Mutations in an antibody Fv directed at the viral protein Gp15

A helical tyrosine of Gp15 formed the hub of the site studied here, with loops from both antibody chains gathered around it. All structures and binding effects described below were inferred by computation, and none was observed experimentally.

Target Gp15: MSKSPFKLNPAPTFPATVMVPIAGQDKPVPLDVVFRHYPVDEYQRNMADTYEALQDPDKDAYDVMAESLLYLLADWRVDGGDPLNKENALLLVKNFPRAYGEITKEYTTTLQCLREKN

Starting Fv: VH: EVKLVESGGGLVQPGGSLRLACATSGFKLNVPTMSWVRQPPGKALEWLGFIEEADGDTTTEYSASVKGRFTISRDNSQSSLYLQMNTLRAEDSATYYCARDVFPFGTLFAYWGQGTLVTVSA VL: DIVMTQSPSSLAVSAGEKVTMNCKSSQSSSSFFFLLDDLAWYQQKPGQSPKLLIYWASFRTSGVPDRFTGSGSGTDFALTISSVQAEDLAVYYCKQDNNGVTFGGGTKLEIK

Computed backbone of the complex, before any changes:
């Protein structure tokens, strides 16, 4: 059998830095994360399910976003070492309204390698 | 139940001003992105702009057709969105809708009000 | 500015027939998530506000019958109704939100 450096089974995770706008700060603040890798069709299906859940009047939107973060993230690095879990994901999305959108945007940007150097 | 109700439409002369309101209720997300969209009688829909709040900051964006003449604002204590329209022209005559999607998806417009009619004529 | 061109401008069919209407974008609609087309379809029945029907080119909003199918990618998109019902009488608008927000001119569907 021939060997190849290209593997059909990608690494289960990949690192990224999400730039989160925060009230009272001139520049977005970096949030280092570790994303879980999903095939494109699985990711698309999950995002559509999340969108539909966010429209459900019987569901708590922050809870839905926090669960979506636990799906997308394997880890993060926040000051003080607070772990990635449901409680802390809820704090993130409630305290920083732009965080969820920026994290999901960064996932696809990094997965597709569309980030320009600079 | 999610509800958006527009009001403040009416007859106004060219060059005049008018302020539209959109009363909102039933949303579970407490930092909404809201848009204004208009439709001239018998014509296509036209997006006018949005307002978004993030961590106490307010961001607005406007279409080129209304930038500088229209201002979107909100009053969280009254759960209301406003469209201030200045220097009105005949081509601004339309039904005006407020519309909202679920944050953070922005502009899919899952929720619409019933609309309020604005007529600009001499 | 992105121009959204819909065709035909109107059509009339008998109930039960299959219809396809088209939407062409002057620029690619792949954006926000980069893995999804920022193309939506809205249904506006006479005297009513628009209703979101299809989002991200092919995803039906909850409660939309499965006879409605969105398809296409990039610049060419279509809405297909597999078996038209009387209640489908409406104007259908496509919309992009990749670069600004732009609606198409609409396709009016009439039932003979």
């Amino acid at each position: 059998m021939s060997k190849s450096p290209f593997k059909l089974n990608p690494a289960p995770t990949f690192p990224a830095t999400v730039m989160v706008p925060i009230a009272g700060q001139d520049k977005p603040v970096p949030l280092d994360v570790v994303f879980r890798h999903y095939p494109v069709d699985e990711y698309q299906r999950n995002m559509a399910d999340t969108y539909e859940a966010l429209q459900d009047p019987d569901k708590d939107a922050y809870d839905v976003m926090a669960e979506s973060l636990l799906y997308l993230l394997a880890d993060w690095r926040v000051d003080g070492g607070d772990p990635l879990n449901k409680e802390n994901a809820l704090l993130l999305v409630k305290n920083f309204p732009r965080a969820y959108g920026e994290i999901t945007k960064e996932y696809t940007t990094t997965l597709q390698c569309l980030r320009e150097k600079n | 139940e999610v509800k958006l109700v527009e009001s403040g439409g009416g007859l106004v002369q060219p060059g005049g001003s008018l302020r539209l309101a959109c009363a909102t209720s039933g949303f579970k997300l407490n930092v909404p992105t809201m848009s204004w969209v208009r439709q001239p009688p018998g014509k296509a829909l036209e997006w006018l702009g949005f307002i978004e709040e993030a961590d106490g900051d307010t961001t607005t964006e406007y279409s080129a057709s209304v930038k500088g003449r229209f201002t979107i604002s909100r009053d969280n204590s009254q759960s209301s969105l406003y469209l201030q329209m200045n220097t009105l022209r005949a081509e601004d005559s339309a039904t005006y809708y407020c519309a909202r999607d679920v944050f953070p998806f922005g502009t899919l417009f899952a929720y619409w009000g019933q609309g309020t009619l604005v007529t600009v004529s001499a | 500015d992105i121009v959204m061109t819909q065709s035909p401008s109107s059509l009339a069919v008998s109930a039960g027939e299959k219809v396809t209407m088209n939407c062409k974008s002057s620029q690619s609609s792949s954006s926000f998530f980069f893995l999804l087309d920022d193309l939506a379809w809205y249904q506006q029945k006479p005297g009513q506000s628009p209703k979101l029907l299809i989002y991200w080119a092919s995803f039906r909003t909850s409660g939309v019958p499965d006879r409605f199918t969105g398809s296409g990618s990039g610049t060419d998109f279509a809405l297909t109704i597999s078996s038209v019902q009387a209640e489908d009488l409406a104007v259908y608008y496509c919309k992009q939100d990749n670069n600004g927000v732009t609606f198409g001119g609409g396709t009016k569907l009439e039932i003979k």

Residues are numbered sequentially along each chain. Antibody residues carry the prefix VH or VL, and all others belong to Gp15. The starting Fv served as the first running best.

1. VL L36M (CDR-L1) with VL T61R (CDR-L2) gave a better predicted binder. The leucine had touched Q44, and the flexible methionine also reached Y43 and M47. The threonine had only grazed E52 and Q55, whereas the longer arginine hydrogen-bonded to Q55. Either gain could have contributed, and both mutations entered the running best.

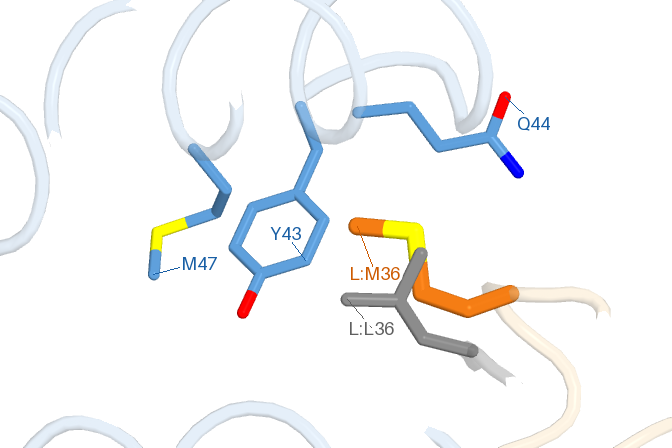
VL L36M beside Y43, Q44 and M47, with the old side chain gray, the new one orange and target residues blue. Here and below, any dashes link polar atoms that lie close in one sampled model; the text follows the consensus of the predictions, so the two can differ.

2. The variant combining VH L29Y (CDR-H1), VL L35F (CDR-L1) and VL Y55R (framework) was expected to be a much weaker binder. VL L35 had nestled among V40, Y43, T108 and L111. Phenylalanine kept only V40 and the backbone hydrogen bond to Q44, suggesting that a rigid ring fitted poorly. VH Y29 lost Y62 and M65 while gaining D60. VL R55 formed a salt bridge with E52, yet the set as a whole was discarded.

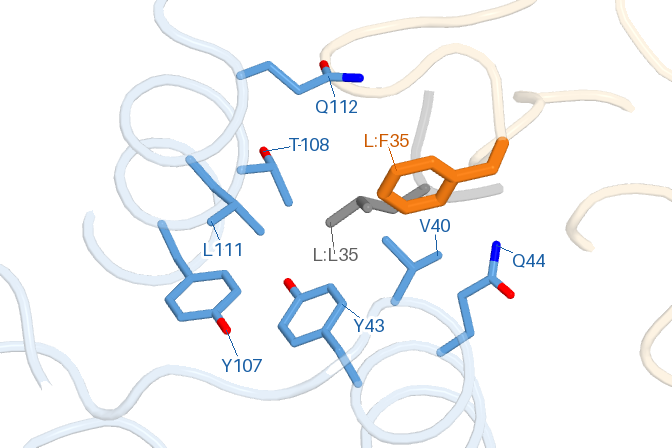
VL L35F with V40, Y43, Q44, T108 and L111.

3. VH F105N and VH L108W (CDR-H3), together with VL F59Q (CDR-L2), produced a far poorer predicted binder. VL F59 had covered Q44, R45 and A48, but glutamine retained only A48. VH N105 touched G101, where the phenylalanine had made no lasting contact in this comparison, and VH W108 met Y51 as leucine had. The whole pose shifted, which obscured the individual effects, and nothing was kept.

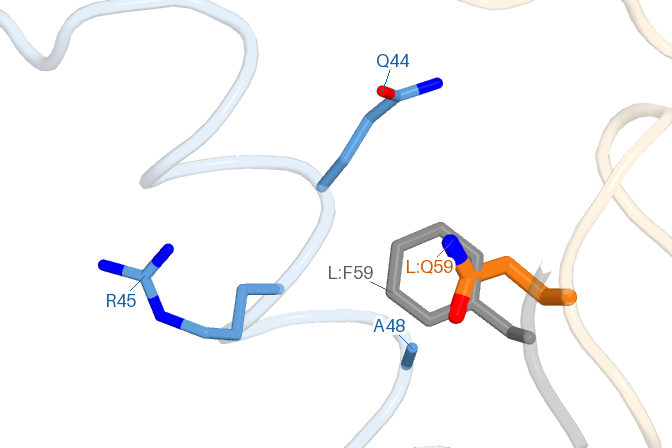
VL F59Q with Q44, R45 and A48.

4. With VH V102G and VH Y111I, both in CDR-H3, predicted binding was essentially unchanged. Glycine gave up the valine's packing against Y51, L54 and Q55, and isoleucine lost the tyrosine's faint contact with Q55. A new backbone hydrogen bond from VH L108 to Y51 may have compensated. The running best stood.

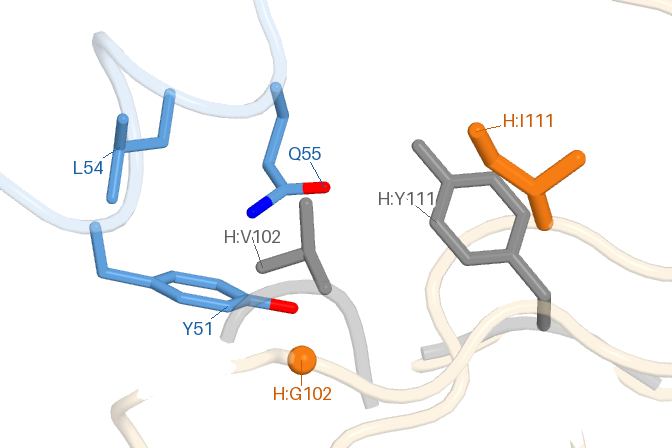
VH V102G and VH Y111I near Y51, L54 and Q55.

5. VH D55E (CDR-H2) and VL S30F (CDR-L1) yielded a variant expected to be a stronger binder. The aspartate had lain against P21, close to the like charge of E102. Glutamate, longer by one methylene, rested on A23 and P97 instead, plausibly easing that repulsion. VL position 30 made no consistent contact before or after, though an indirect effect remained possible. Both mutations were carried forward.

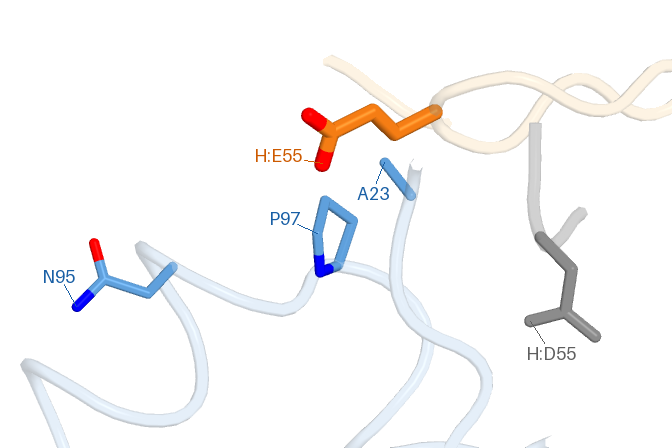
VH D55E with A23, N95 and P97, the old binder laid onto the new pose.

6. A variant carrying VH A54I (CDR-H2), VL F32R and VL L35M (both CDR-L1) was a comparable predicted binder. Isoleucine leaned on R98 as alanine had. VL R32 preserved the backbone hydrogen bond to Q112 and the contact with L114, but lost the ring's packing against Q112. VL M35 added V40 and L111 to the leucine's neighbors, while CDR-H3 lost some contact with G101 and Y51. None was adopted.

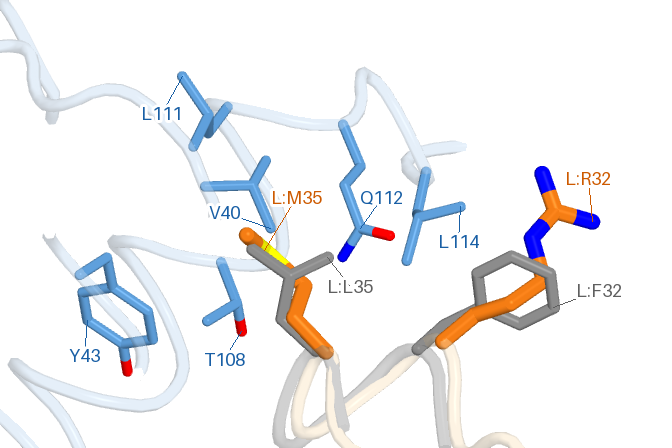
VL L35M and VL F32R with V40, Y43, T108, L111, Q112 and L114.

7. VL F32R and VL L35M, without the VH mutation, again left predicted binding about level with the running best, which was retained. Arginine behaved as before, and methionine gained V40 and L111 but this time lost Y43. Comparison with variant 6 implied that VH A54I had mattered little. The CDR-L1 pair was probably tolerated because its backbone hydrogen bonds survived and methionine offered nonpolar bulk similar to leucine's.

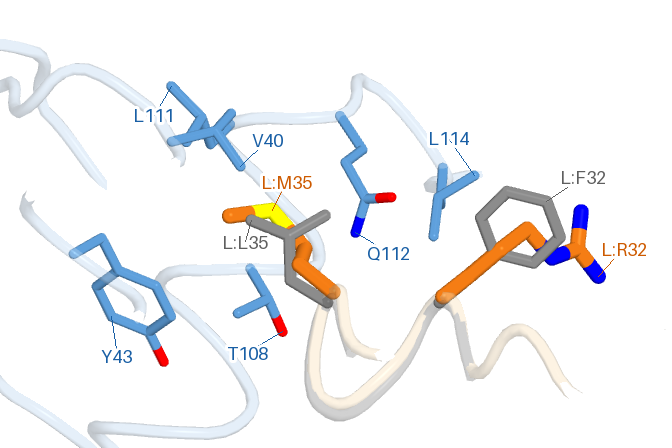
VL L35M and VL F32R among V40, Y43, T108, L111, Q112 and L114.

8. A poorer predicted binder resulted from VH L29E and VH N30I (CDR-H1) with VL F59M (CDR-L2). VH L29 had rested on A61 and M65, a nonpolar patch ill suited to a carboxylate, and glutamate made no lasting contact. VH I30 reached Y62, M65 and P97, where asparagine had only brushed Y62. VL M59 held Q44 and A48 but lost R45. The losses apparently outweighed the gain, and the variant was set aside.

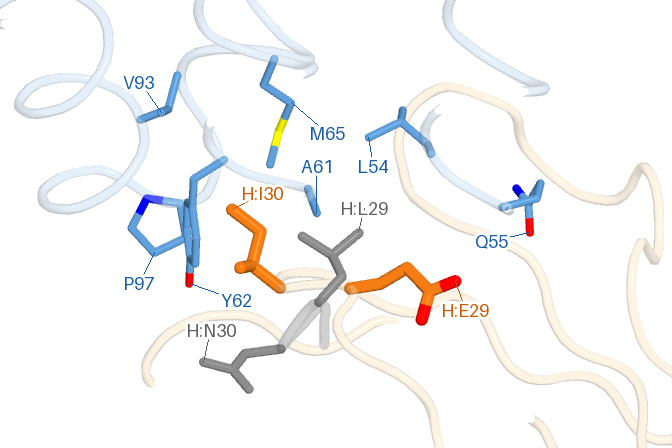
VH N30I and VH L29E near A61, Y62, M65 and P97.

9. The combination of VH K28Y (CDR-H1), VL S29L and VL F33D (both CDR-L1) was expected to be a stronger binder. The lysine had skimmed P57, D58 and K59, and tyrosine made no persistent contact. VL position 29 stayed clear of the target. VL D33, like the phenylalanine, touched K105 and formed a backbone hydrogen bond to T108. A negative charge might suit the nearby lysine, but no salt bridge appeared, and the contacts did not explain the improvement. All three mutations joined the running best.

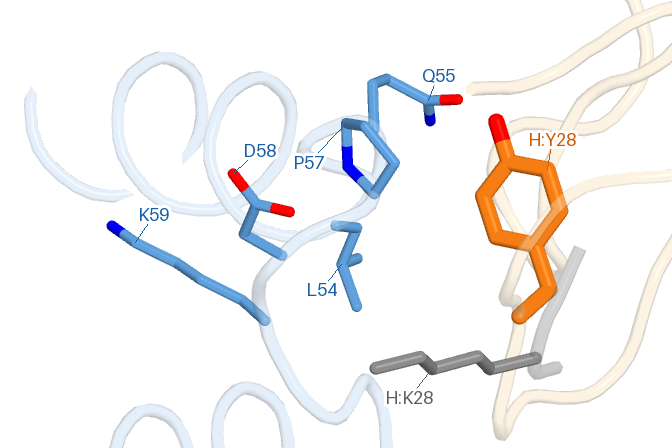
VH K28Y near P57, D58 and K59.

10. VH D101F and VH F105L (CDR-H3) with VL Y55L (framework) made a poorer predicted binder. VH D101 had hydrogen-bonded to Y51 and Q55, whereas phenylalanine engaged neither. VL L55 still touched Y51 but lacked the tyrosine's hydrogen bonds to E52 and the A48 backbone. VH L105 exchanged M47 for T50. Removing polar partners around Y51 was the likeliest cost, and the mutations were dropped.

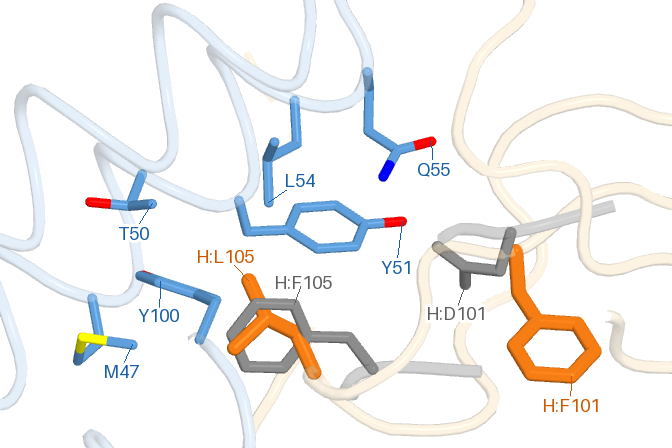
VH F105L and VH D101F with M47, T50, Y51, L54 and Q55.

11. After VH L29P (CDR-H1) and VH A110F (CDR-H3), the Fv was expected to be neither a stronger nor a weaker binder. Proline lost what had become marginal contacts with A61 and Y62. VH F110 extended the alanine's contact with Q55 to Y51 and E52, but salt bridges from VL R61 to E52 and from VH E52 to R98 disappeared, perhaps offsetting the added packing. The running best was unchanged.

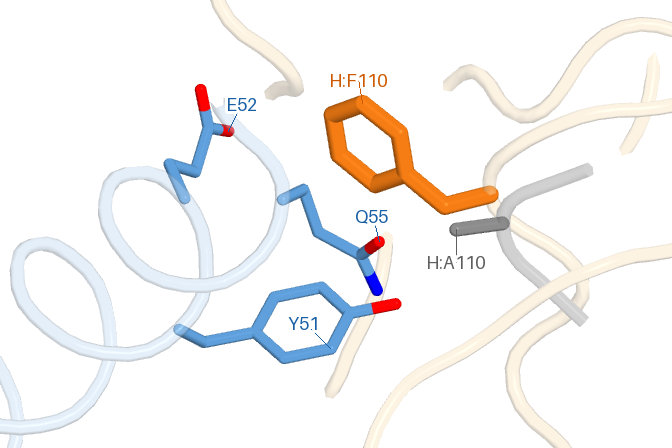
VH A110F with Y51, E52 and Q55.

12. VL L35A (CDR-L1), VL R61T and VL S62D (both CDR-L2) gave a much poorer predicted binder. Alanine kept the backbone hydrogen bond to Q44 but was too short to reach V40, Y43, T108 or Q112. Reverting to threonine removed the arginine's salt bridge with E52 and its contact with Q55. VL D62 retained the serine's backbone hydrogen bond to E52 while placing a like charge beside it. Each change was a plausible liability, and none was kept.

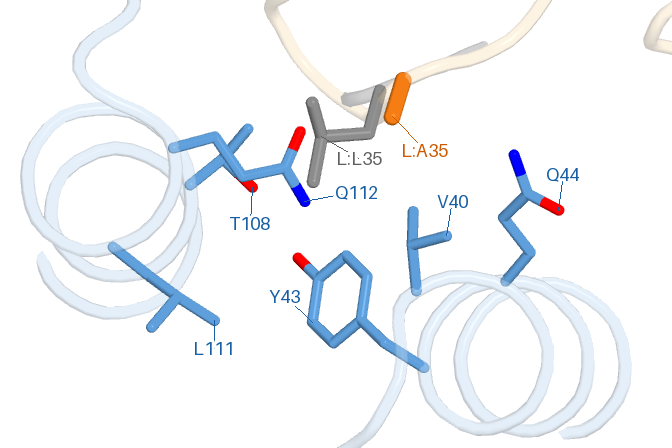
VL L35A with V40, Y43, Q44, T108, L111 and Q112.

13. The variant with VH P104S (CDR-H3) and VL R60I (CDR-L2) was expected to be a weaker binder and was not retained. The proline had sat against Y100 and G101, and serine lost both. VL position 60 merely grazed E52 with either side chain. The proline was therefore the more likely cause, since its ring supplied nonpolar surface and may have stiffened the loop.

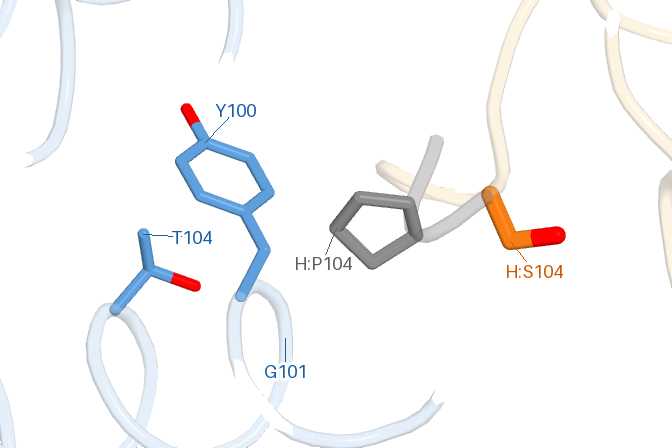
VH P104S near Y100, G101 and T104.

14. VH A54W (CDR-H2) with VL F34Y (CDR-L1) gave an approximately equivalent predicted binder. Tryptophan settled against P97, which alanine had scarcely reached, but the salt bridge from VH E52 to R98 was lost. VL Y34 remained, like the phenylalanine, at the fringe of Y43 and T108. Neither mutation was adopted.

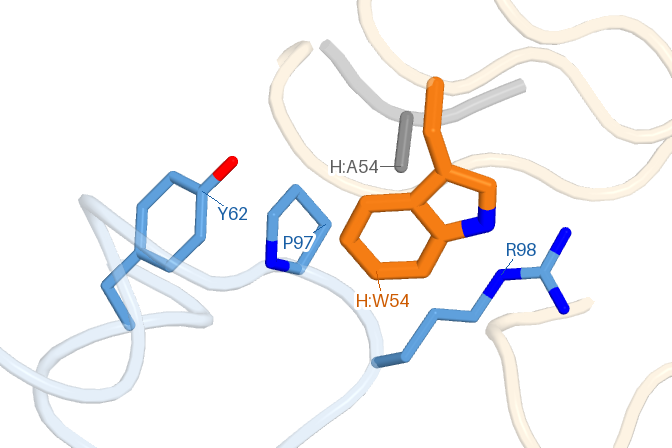
VH A54W with Y62, P97 and R98.

Variant 9 was the best overall and a far better predicted binder than the starting Fv, with a confidently modelled interface. It carried VH K28Y and D55E, and VL S29L, S30F, F33D, L36M and T61R.

Final Fv: VH: EVKLVESGGGLVQPGGSLRLACATSGFYLNVPTMSWVRQPPGKALEWLGFIEEAEGDTTTEYSASVKGRFTISRDNSQSSLYLQMNTLRAEDSATYYCARDVFPFGTLFAYWGQGTLVTVSA VL: DIVMTQSPSSLAVSAGEKVTMNCKSSQSLFSFDFLMDDLAWYQQKPGQSPKLLIYWASFRRSGVPDRFTGSGSGTDFALTISSVQAEDLAVYYCKQDNNGVTFGGGTKLEIK

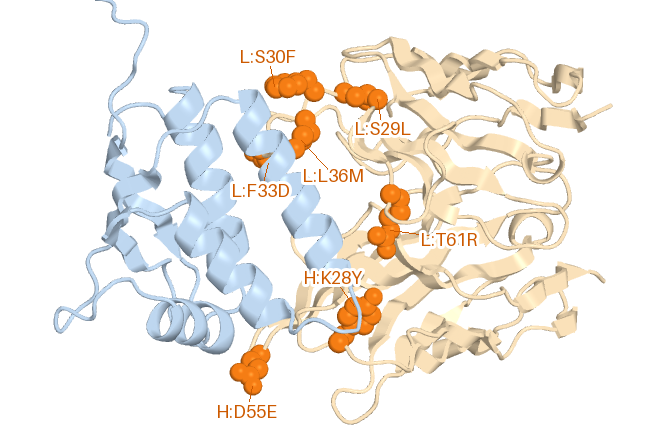
The final complex, with Gp15 pale blue, the Fv pale orange and side chains that differ from the start as orange spheres.

Because mutations were made in groups, preferences at single positions remained inferences. Around target Y51, the predictions favored hydrophobic packing from VH F105, VH L108 and VL W56, combined with hydrogen bonds from VH D101 to Y51 and Q55 and from VL Y55 to A48 and E52. They also favored leucine or methionine at VL 35 near V40, Y43 and T108, an aromatic ring at VL 59 over Q44, R45 and A48, and proline at VH 104 against Y100 and G101. The preferred designs placed arginine at VL 61 beside E52 and Q55, methionine at VL 36 by Q44, and glutamate at VH 55 by P97.

Changes to avoid, on these predictions, were a ring or a very small side chain at VL 35, an acid next to target E52 or the A61 and M65 patch, and nonpolar replacements for the hydrogen-bonding residues around Y51. Extra bulk at VH 54 or VH 110 brought no predicted benefit.